# Designing a minibinder against a dCMP deaminase

The target is dCMP deaminase from Flavobacteriales, possibly a single domain of it: MNYEIYKKHDDIAYMKLAIEQSKLSFCKKKKVGAVIVQKNQIISCGYNRTPSGFDNICEEKNGVTKWYVIHAEENAILKLSSSSLSCKGASIYVTHFPCQECCKLIYQSTIRRVIYLHEYTKNDQGMVFLKKLKIKIEKLNPGGEIGIRAGLKIQ

The starting design is an 88-residue minibinder: RVRFLRYLAQLFLVRVADAIAEGSRDADALRQSAAELEAALERTADDSSPGAARRLRRVLRAVLDAFFRSRRGARRPERRFRRLVREA

Predicted structure:
């Protein structure tokens, strides 16, 4: 029981930092943040943005997100490709449940645990995909006593 | 308390590395900041004392100074991170 409480506090702390990552996004439609953790160490982070060298405008004039906007999960995973660090067996903390395309990358990168804050989309192909592949999926409840203390909010 | 400060320090190691990789004009100052963060994380390993917290806060404040020095338009993120360091 106490061991589970310590794990819950760590998950909340990592999600709080993923939320701070999301606030860096210039995208207007949705701001997403991600943190990748391995053996109690943050090894990568990301937020949804345009690629390096592009302007900071994520949406076309009609409000549609530009196709080349990189998702928070994609950014966090791809940053590791230029480092000596590996996300094998890692946990990813994302502010919003990943889309099905990011779910493929999460699996293929050997991440094994997904923790998210906000509800996933009604299209649950990504959820079913990850469950079939035995990826551990956990939703943090920001309305619980610990979530309220850590400043996680239900929106 | 010390645990959250350590997580924040780890986050900024990643962010400093990103800034260096993207060609920051402050790359040398950022490399020095990363070295100080790594040293602080090593010195506070398995240490939950108020002294460990003070050391981590001091180094984190210095890193935030270096990191946000050249980032005009980043005042809102800077204020949030400084508050996290102060209140942890």

Every structure and effect reported here comes from computational prediction, and none was measured.

## Helix 1 against the target's strands and helix

Step 1. Next to the starting design, the Q10E variant was predicted to bind worse. Binder Q10, in helix 1, lay against target Q41 and I42 and hydrogen-bonded to the I42 backbone. Glutamate, similar in shape but negatively charged, kept all of these contacts, so they did not explain the loss. The mutation was dropped.

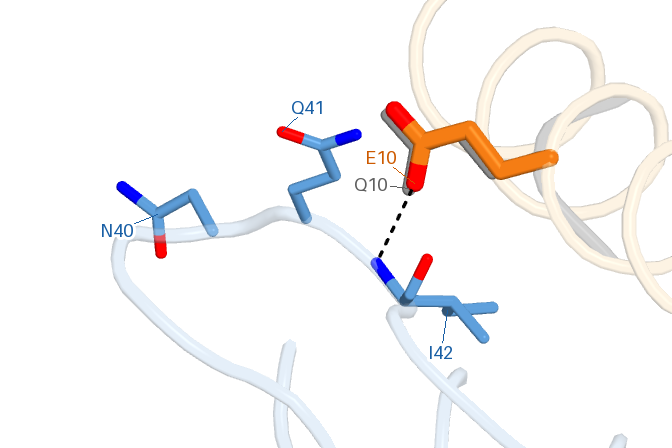
Binder Q10E near target N40, Q41 and I42, with the old side chain gray, the new one orange and target residues blue. Here and below, any dashes link polar atoms that lie close in one sampled model; only those that persist from model to model count as bonds in the text.

Step 2. Introducing Y7M gave tighter predicted binding. Binder Y7, in helix 1, had rested on D10, A13 and Y14 of a target helix and hydrogen-bonded to D10. Methionine gave up that bond but touched the same three residues. A flexible nonpolar chain may have fitted this surface more comfortably than a rigid ring. This variant became the parent sequence for the next step.

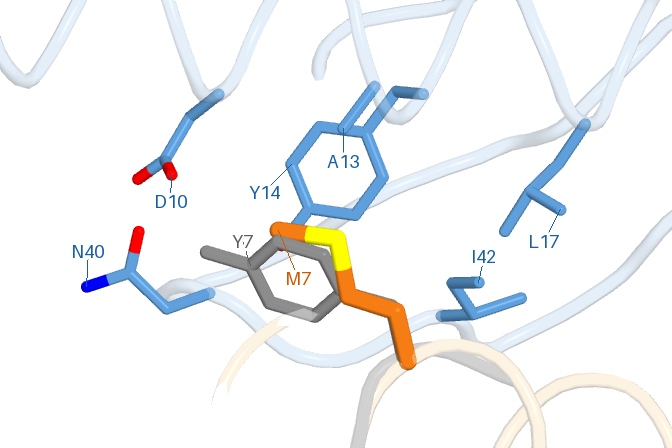
Binder Y7M with target D10, A13, Y14, L17, N40 and I42.

## Helices 1 and 4 across the site

Step 3. In the V14N+F81K variant, predicted recognition of the target was far poorer. Binder V14, in helix 1, had covered target strand residues I43, S44 and C45, while binder F81, in helix 4, had leaned on target E20. The variant could not be placed reliably, so its contacts were unknown. Both mutations replaced a hydrophobic group with a polar one that is costly to bury, and either could have been responsible. Neither was kept.

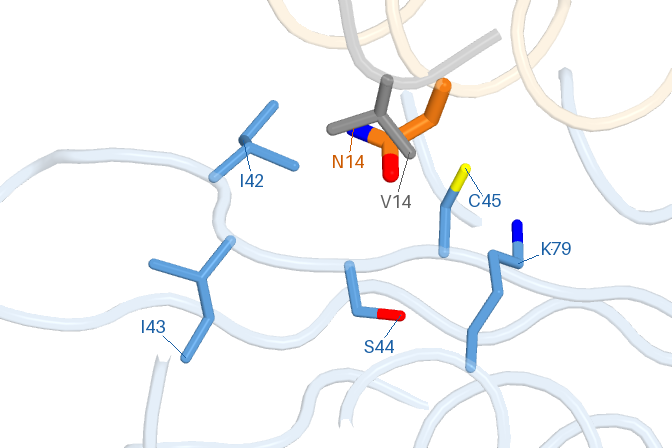
Binder V14N with target I42, I43, S44, C45 and K79.

Step 4. D18E+E22A, both in binder helix 1, weakened predicted binding. The longer glutamate at 18 preserved the packing and salt bridge with target K79. Alanine at 22 removed a salt bridge to target R49, and binder F81 also left target E20. The missing charge pair or a less comfortable reach to K79 may have mattered, but the two were not separated. The parent sequence stayed as it was.

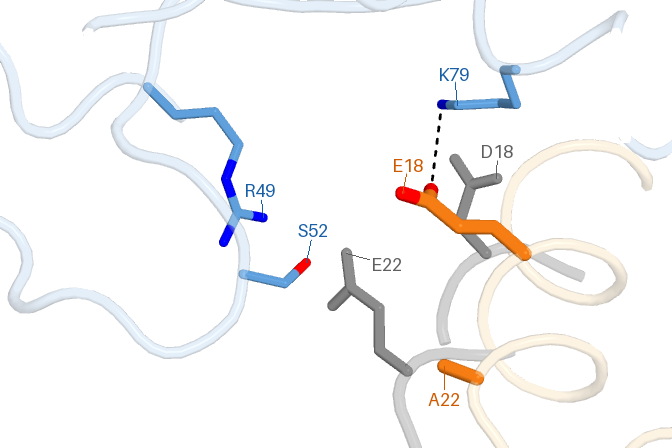
Binder D18E and E22A with target R49, S52 and K79.

Step 5. With R1T+R80M applied, the modelled association with the target strengthened. Binder position 1, at the chain's tip, made no lasting contact before or after. Binder R80, in helix 4, had formed a salt bridge with target E20 but also pressed against the similarly charged K23. M80 instead lay on target E20 and L24.

Elsewhere, binder R76 gained a hydrogen bond to the target K23 backbone and contact with F26, and binder L11 reached target I42, while binder F81 lost its contact with target E20. Relieving repulsion and covering a leucine was a plausible explanation, although R80M was never tested alone. Both mutations joined Y7M in the parent sequence.

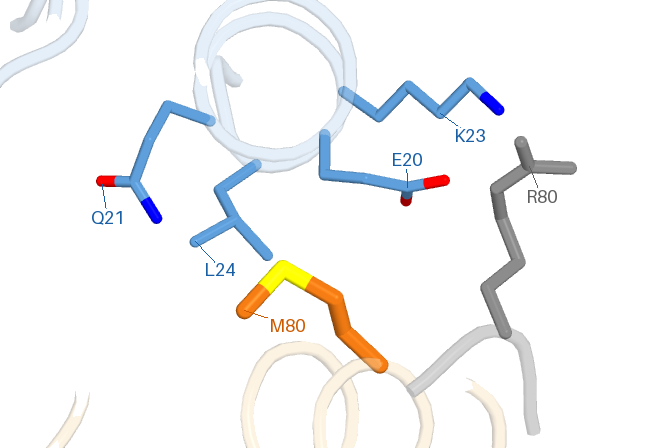
Binder R80M with target E20, Q21, K23 and L24.

## Around target L17 and L24

Step 6. F4Y+L11M registered as a probable neutral change in predicted affinity. In helix 1, binder F4 had touched target A13, K16 and L17, and tyrosine retained A13 and L17. Binder L11 had touched target L17, I42 and C45, whereas methionine touched L17 and Q21. Both replacements kept substantial nonpolar surface on L17, which may be why they were tolerated. Neither was carried forward.

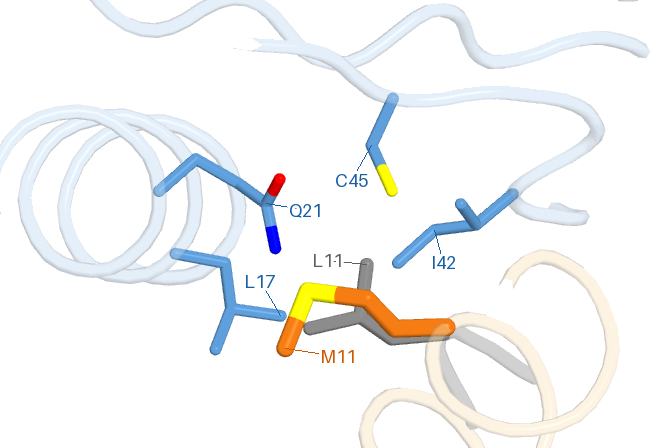
Binder L11M with target L17, Q21, I42 and C45.

Step 7. Next to the parent sequence, the P77Q variant was predicted to bind about equally well. Binder P77, in helix 4, sat on target L24, and glutamine did too, presumably through its methylene groups. Binder L11 lost contact with target L17 without evident cost. The proline ring therefore seemed dispensable, but with nothing gained, P77 stayed.

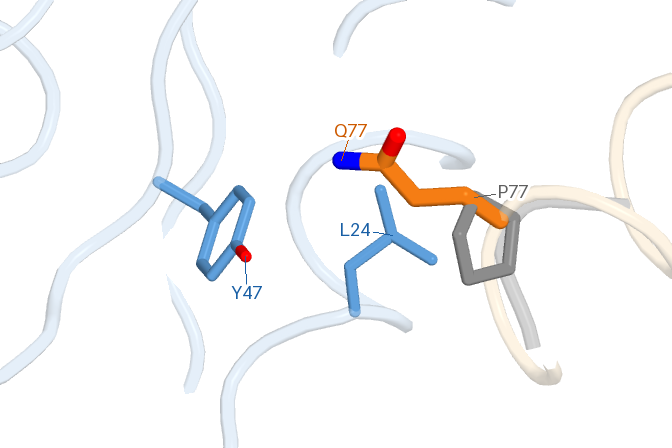
Binder P77Q with target L24 and Y47.

Step 8. Introducing F4Y alone left predicted binding steady. As in step 6, the binder's ring stayed on target A13 and L17 and lost K16, and the added hydroxyl found no hydrogen-bond partner on the target. The aromatic surface common to both residues appeared to be what counted. F4 was retained.

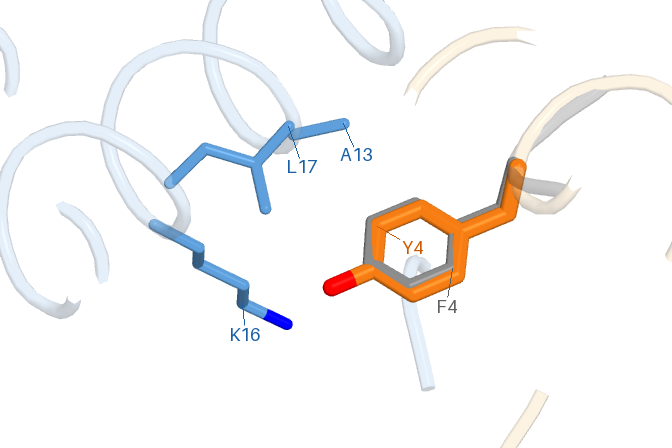
Binder F4Y with target A13, K16 and L17.

## The strand contact and the binder's periphery

Step 9. In the V2A+Q10E variant, predicted recognition was essentially intact. Binder position 2, early in helix 1, stayed clear of the target with either side chain. In this parent sequence, Q10 touched target Q41 and hydrogen-bonded to the I42 backbone; E10 did both and also packed against I42. The penalty of step 1 did not recur, suggesting that it depended on the surrounding sequence. The pair was not adopted.

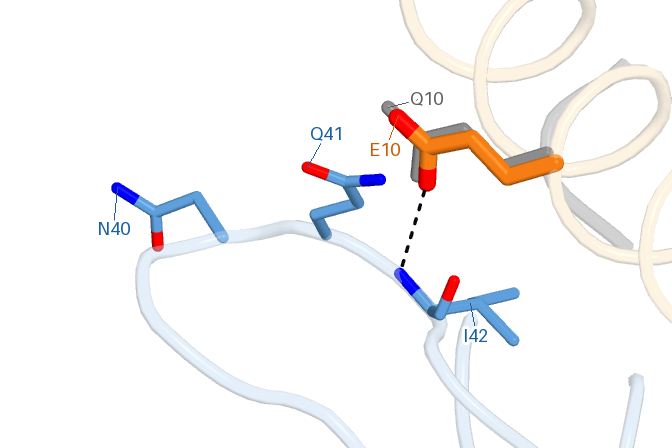
Binder Q10E with target N40, Q41 and I42.

Step 10. S70P left predicted binding much as it was. Binder position 70, in helix 3, had no persistent target contact as serine or proline. Proline lacks a backbone NH and can disrupt a helix, but any such effect here did not show in the modelled binding. Serine stayed.

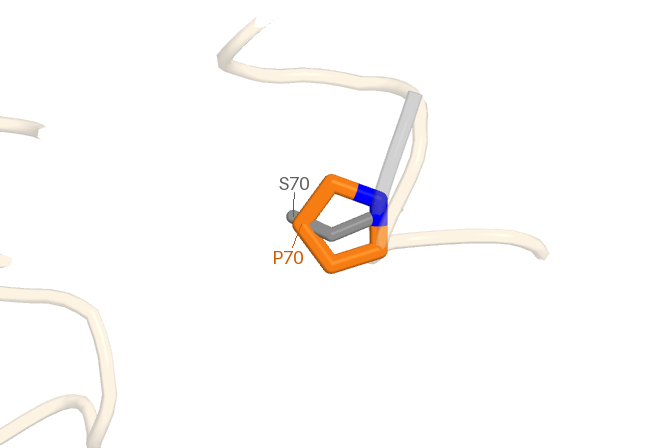
Binder S70P, with no target residue near enough to be drawn.

Step 11. With Q10E+A62R applied, the modelled association persisted largely unchanged. Binder E10 again kept target Q41 and the bond to the I42 backbone, and added packing on I42. Binder position 62, in helix 3, did not engage the target even as a long arginine. With a second, different companion mutation, glutamate again looked tolerable but offered no advantage, and the parent sequence stood.

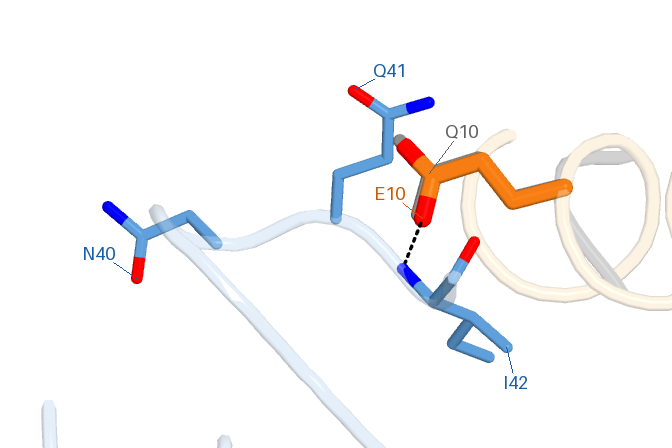
Binder Q10E beside target N40, Q41 and I42.

## Helix 4 and the neighbouring surface

Step 12. R83N+L84I, both in helix 4, registered as a large loss of predicted affinity. Binder R83 had formed a salt bridge with target E20, despite lying near the positive K23; asparagine made no lasting contact. Binder I84 still touched target E20, as leucine had. Binder R76 moved away from target F26 and K31, and new contacts from binder E22 to target R49 and binder M80 to target K23 did not compensate.

With R80 already replaced, R83 had been the binder's only salt bridge to target E20, so its loss was a likely cause. However, β-branched isoleucine suits helices less well than leucine and may have contributed. Both mutations were discarded.

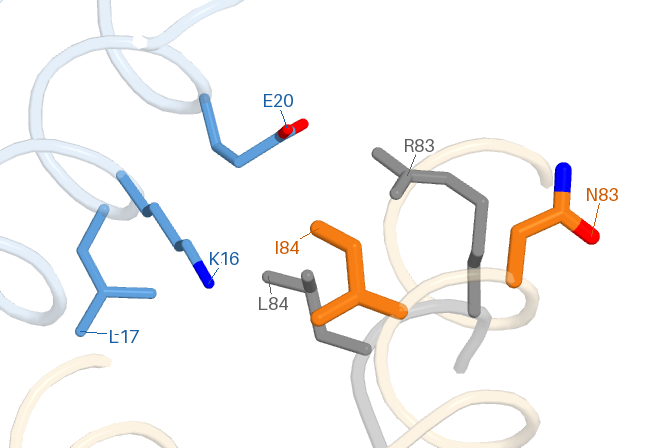
Binder R83N and L84I with target K16, L17 and E20.

Step 13. Next to the parent sequence, the Q10K+R83Y variant was predicted to bind far worse. No dependable binding arrangement emerged, so new contacts could not be assigned. Tyrosine at binder 83 could not replace the salt bridge to target E20, echoing step 12. Lysine at binder 10 also put a longer, positive chain where glutamine had met target Q41 and the I42 backbone. Either could have done the damage, and neither was kept.

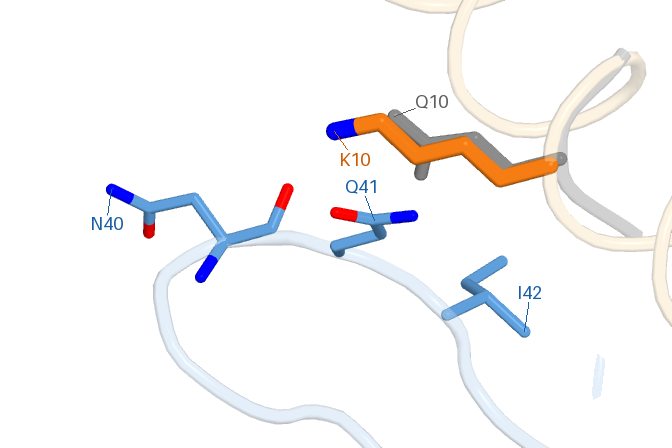
Binder Q10K, laid onto the earlier design's pose, with target N40, Q41 and I42.

Step 14. Introducing L11M alone kept predicted binding about level. As in step 6, this helix 1 residue of the binder held on to target L17 and exchanged I42 and C45 for Q21. The position seemed to accept either medium-sized hydrophobic chain, even with different neighbours. L11 remained.

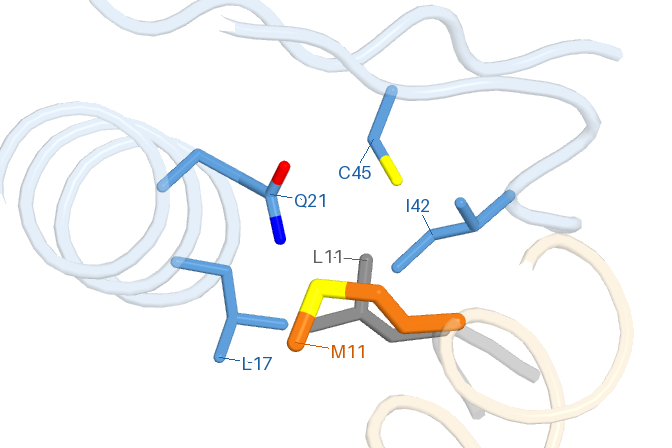
Binder L11M among target L17, Q21, I42 and C45.

Step 15. In the G73S variant, predicted recognition was largely preserved. Binder position 73 lay in the loop before helix 4, and neither residue made sustained contact with the target. The loop apparently did not need glycine's extra backbone freedom to present that helix. The mutation was not carried forward.

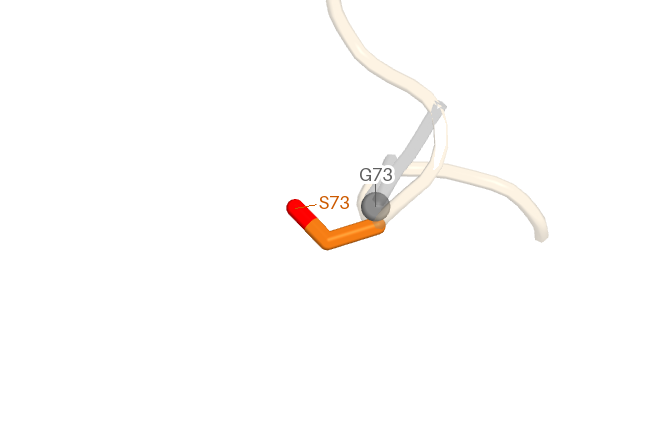
Binder G73S, with no target residue within drawing range.

Step 16. A21Q+R76W greatly weakened predicted binding. Binder A21, in helix 1, had stood clear of the target, and glutamine only grazed target S82. Binder R76, in helix 4, had hydrogen-bonded to the target K23 backbone and lain along L24 and F26, though near the positive K31. Tryptophan touched only K23.

Arginine combines a flexible aliphatic stem with a hydrogen-bonding tip, and the rigid indole reproduced neither role. That was the likelier cause, although A21Q was not tested separately. The pair was rejected.

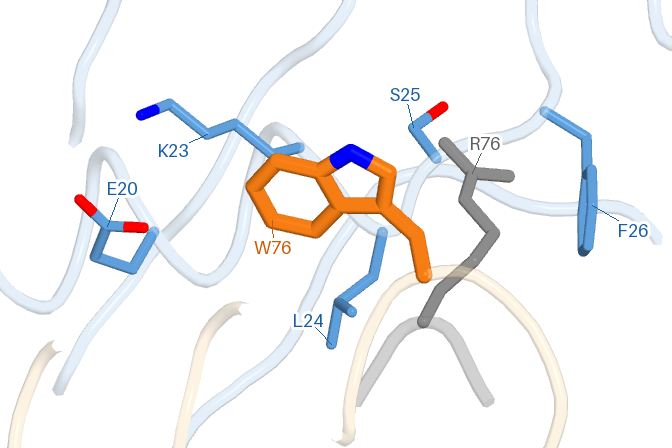
Binder R76W with target E20, K23, L24, S25 and F26.

## The N-terminal part of helix 1

Step 17. With F4W+M7A applied, the modelled association weakened. Binder W4 touched target A13, K16 and L17, just as phenylalanine had. Binder A7 lost methionine's packing on target D10, A13 and Y14, and only brushed L17 and I42. Alanine was probably too short to cover that surface, though a cost from the larger ring at 4 could not be excluded. Neither mutation was kept.

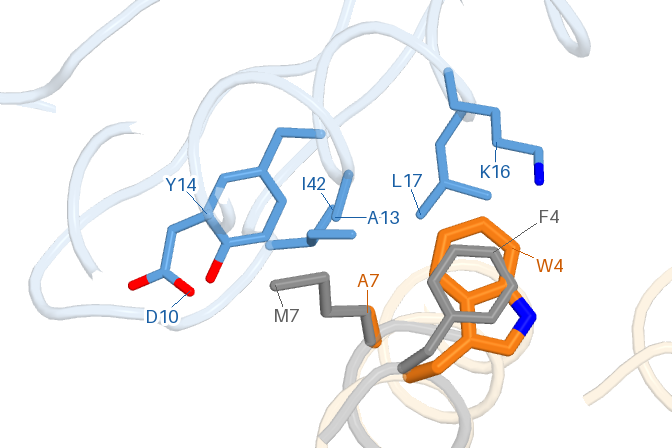
Binder F4W and M7A with target D10, A13, Y14, K16, L17 and I42.

## The whole interface

The best design was the one from step 5, carrying R1T+Y7M+R80M. It had a confidently modelled interface and was predicted to bind far better than the starting design.

Its sequence was: TVRFLRMLAQLFLVRVADAIAEGSRDADALRQSAAELEAALERTADDSSPGAARRLRRVLRAVLDAFFRSRRGARRPERMFRRLVREA

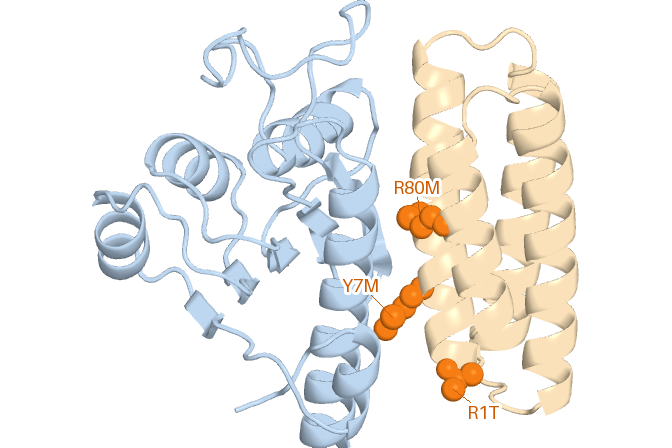
The final complex, with the target pale blue, the binder pale orange and the side chains that differ from the start as orange spheres.

Along binder helix 1, the predictions favored nonpolar coverage of the target's helix and strands. Methionine at 7, over target D10, A13 and Y14, was the one improvement traced to a single mutation. Phenylalanine or tyrosine at 4 and leucine or methionine at 11 served equally beside target L17. Valine at 14 covered target S44 and C45, while glutamine was the safest partner at 10 for the target I42 backbone. Salt bridges ran from binder R3, which was never varied, to target D10, and from binder D18 to target K79.

Along binder helix 4, the predictions favored arginine at 76 for the target K23 backbone, L24 and F26, and arginine at 83 for target E20. Between them, proline or glutamine at 77 and methionine at 80 covered target L24, with binder L84 resting on target E20. Mutations at binder 2, 62, 70 and 73, away from the target, brought no evident benefit.

The changes to avoid were all seen in pairs, so individual blame remained an inference. The predictions disfavored replacing binder R76 or R83, making 14 and 81 polar, placing lysine at 10, shrinking 7 to alanine, and combining D18E with E22A. Overall, they favored hydrophobic side chains that fit the target's surface, with arginines placed where they could reach an acid or the backbone.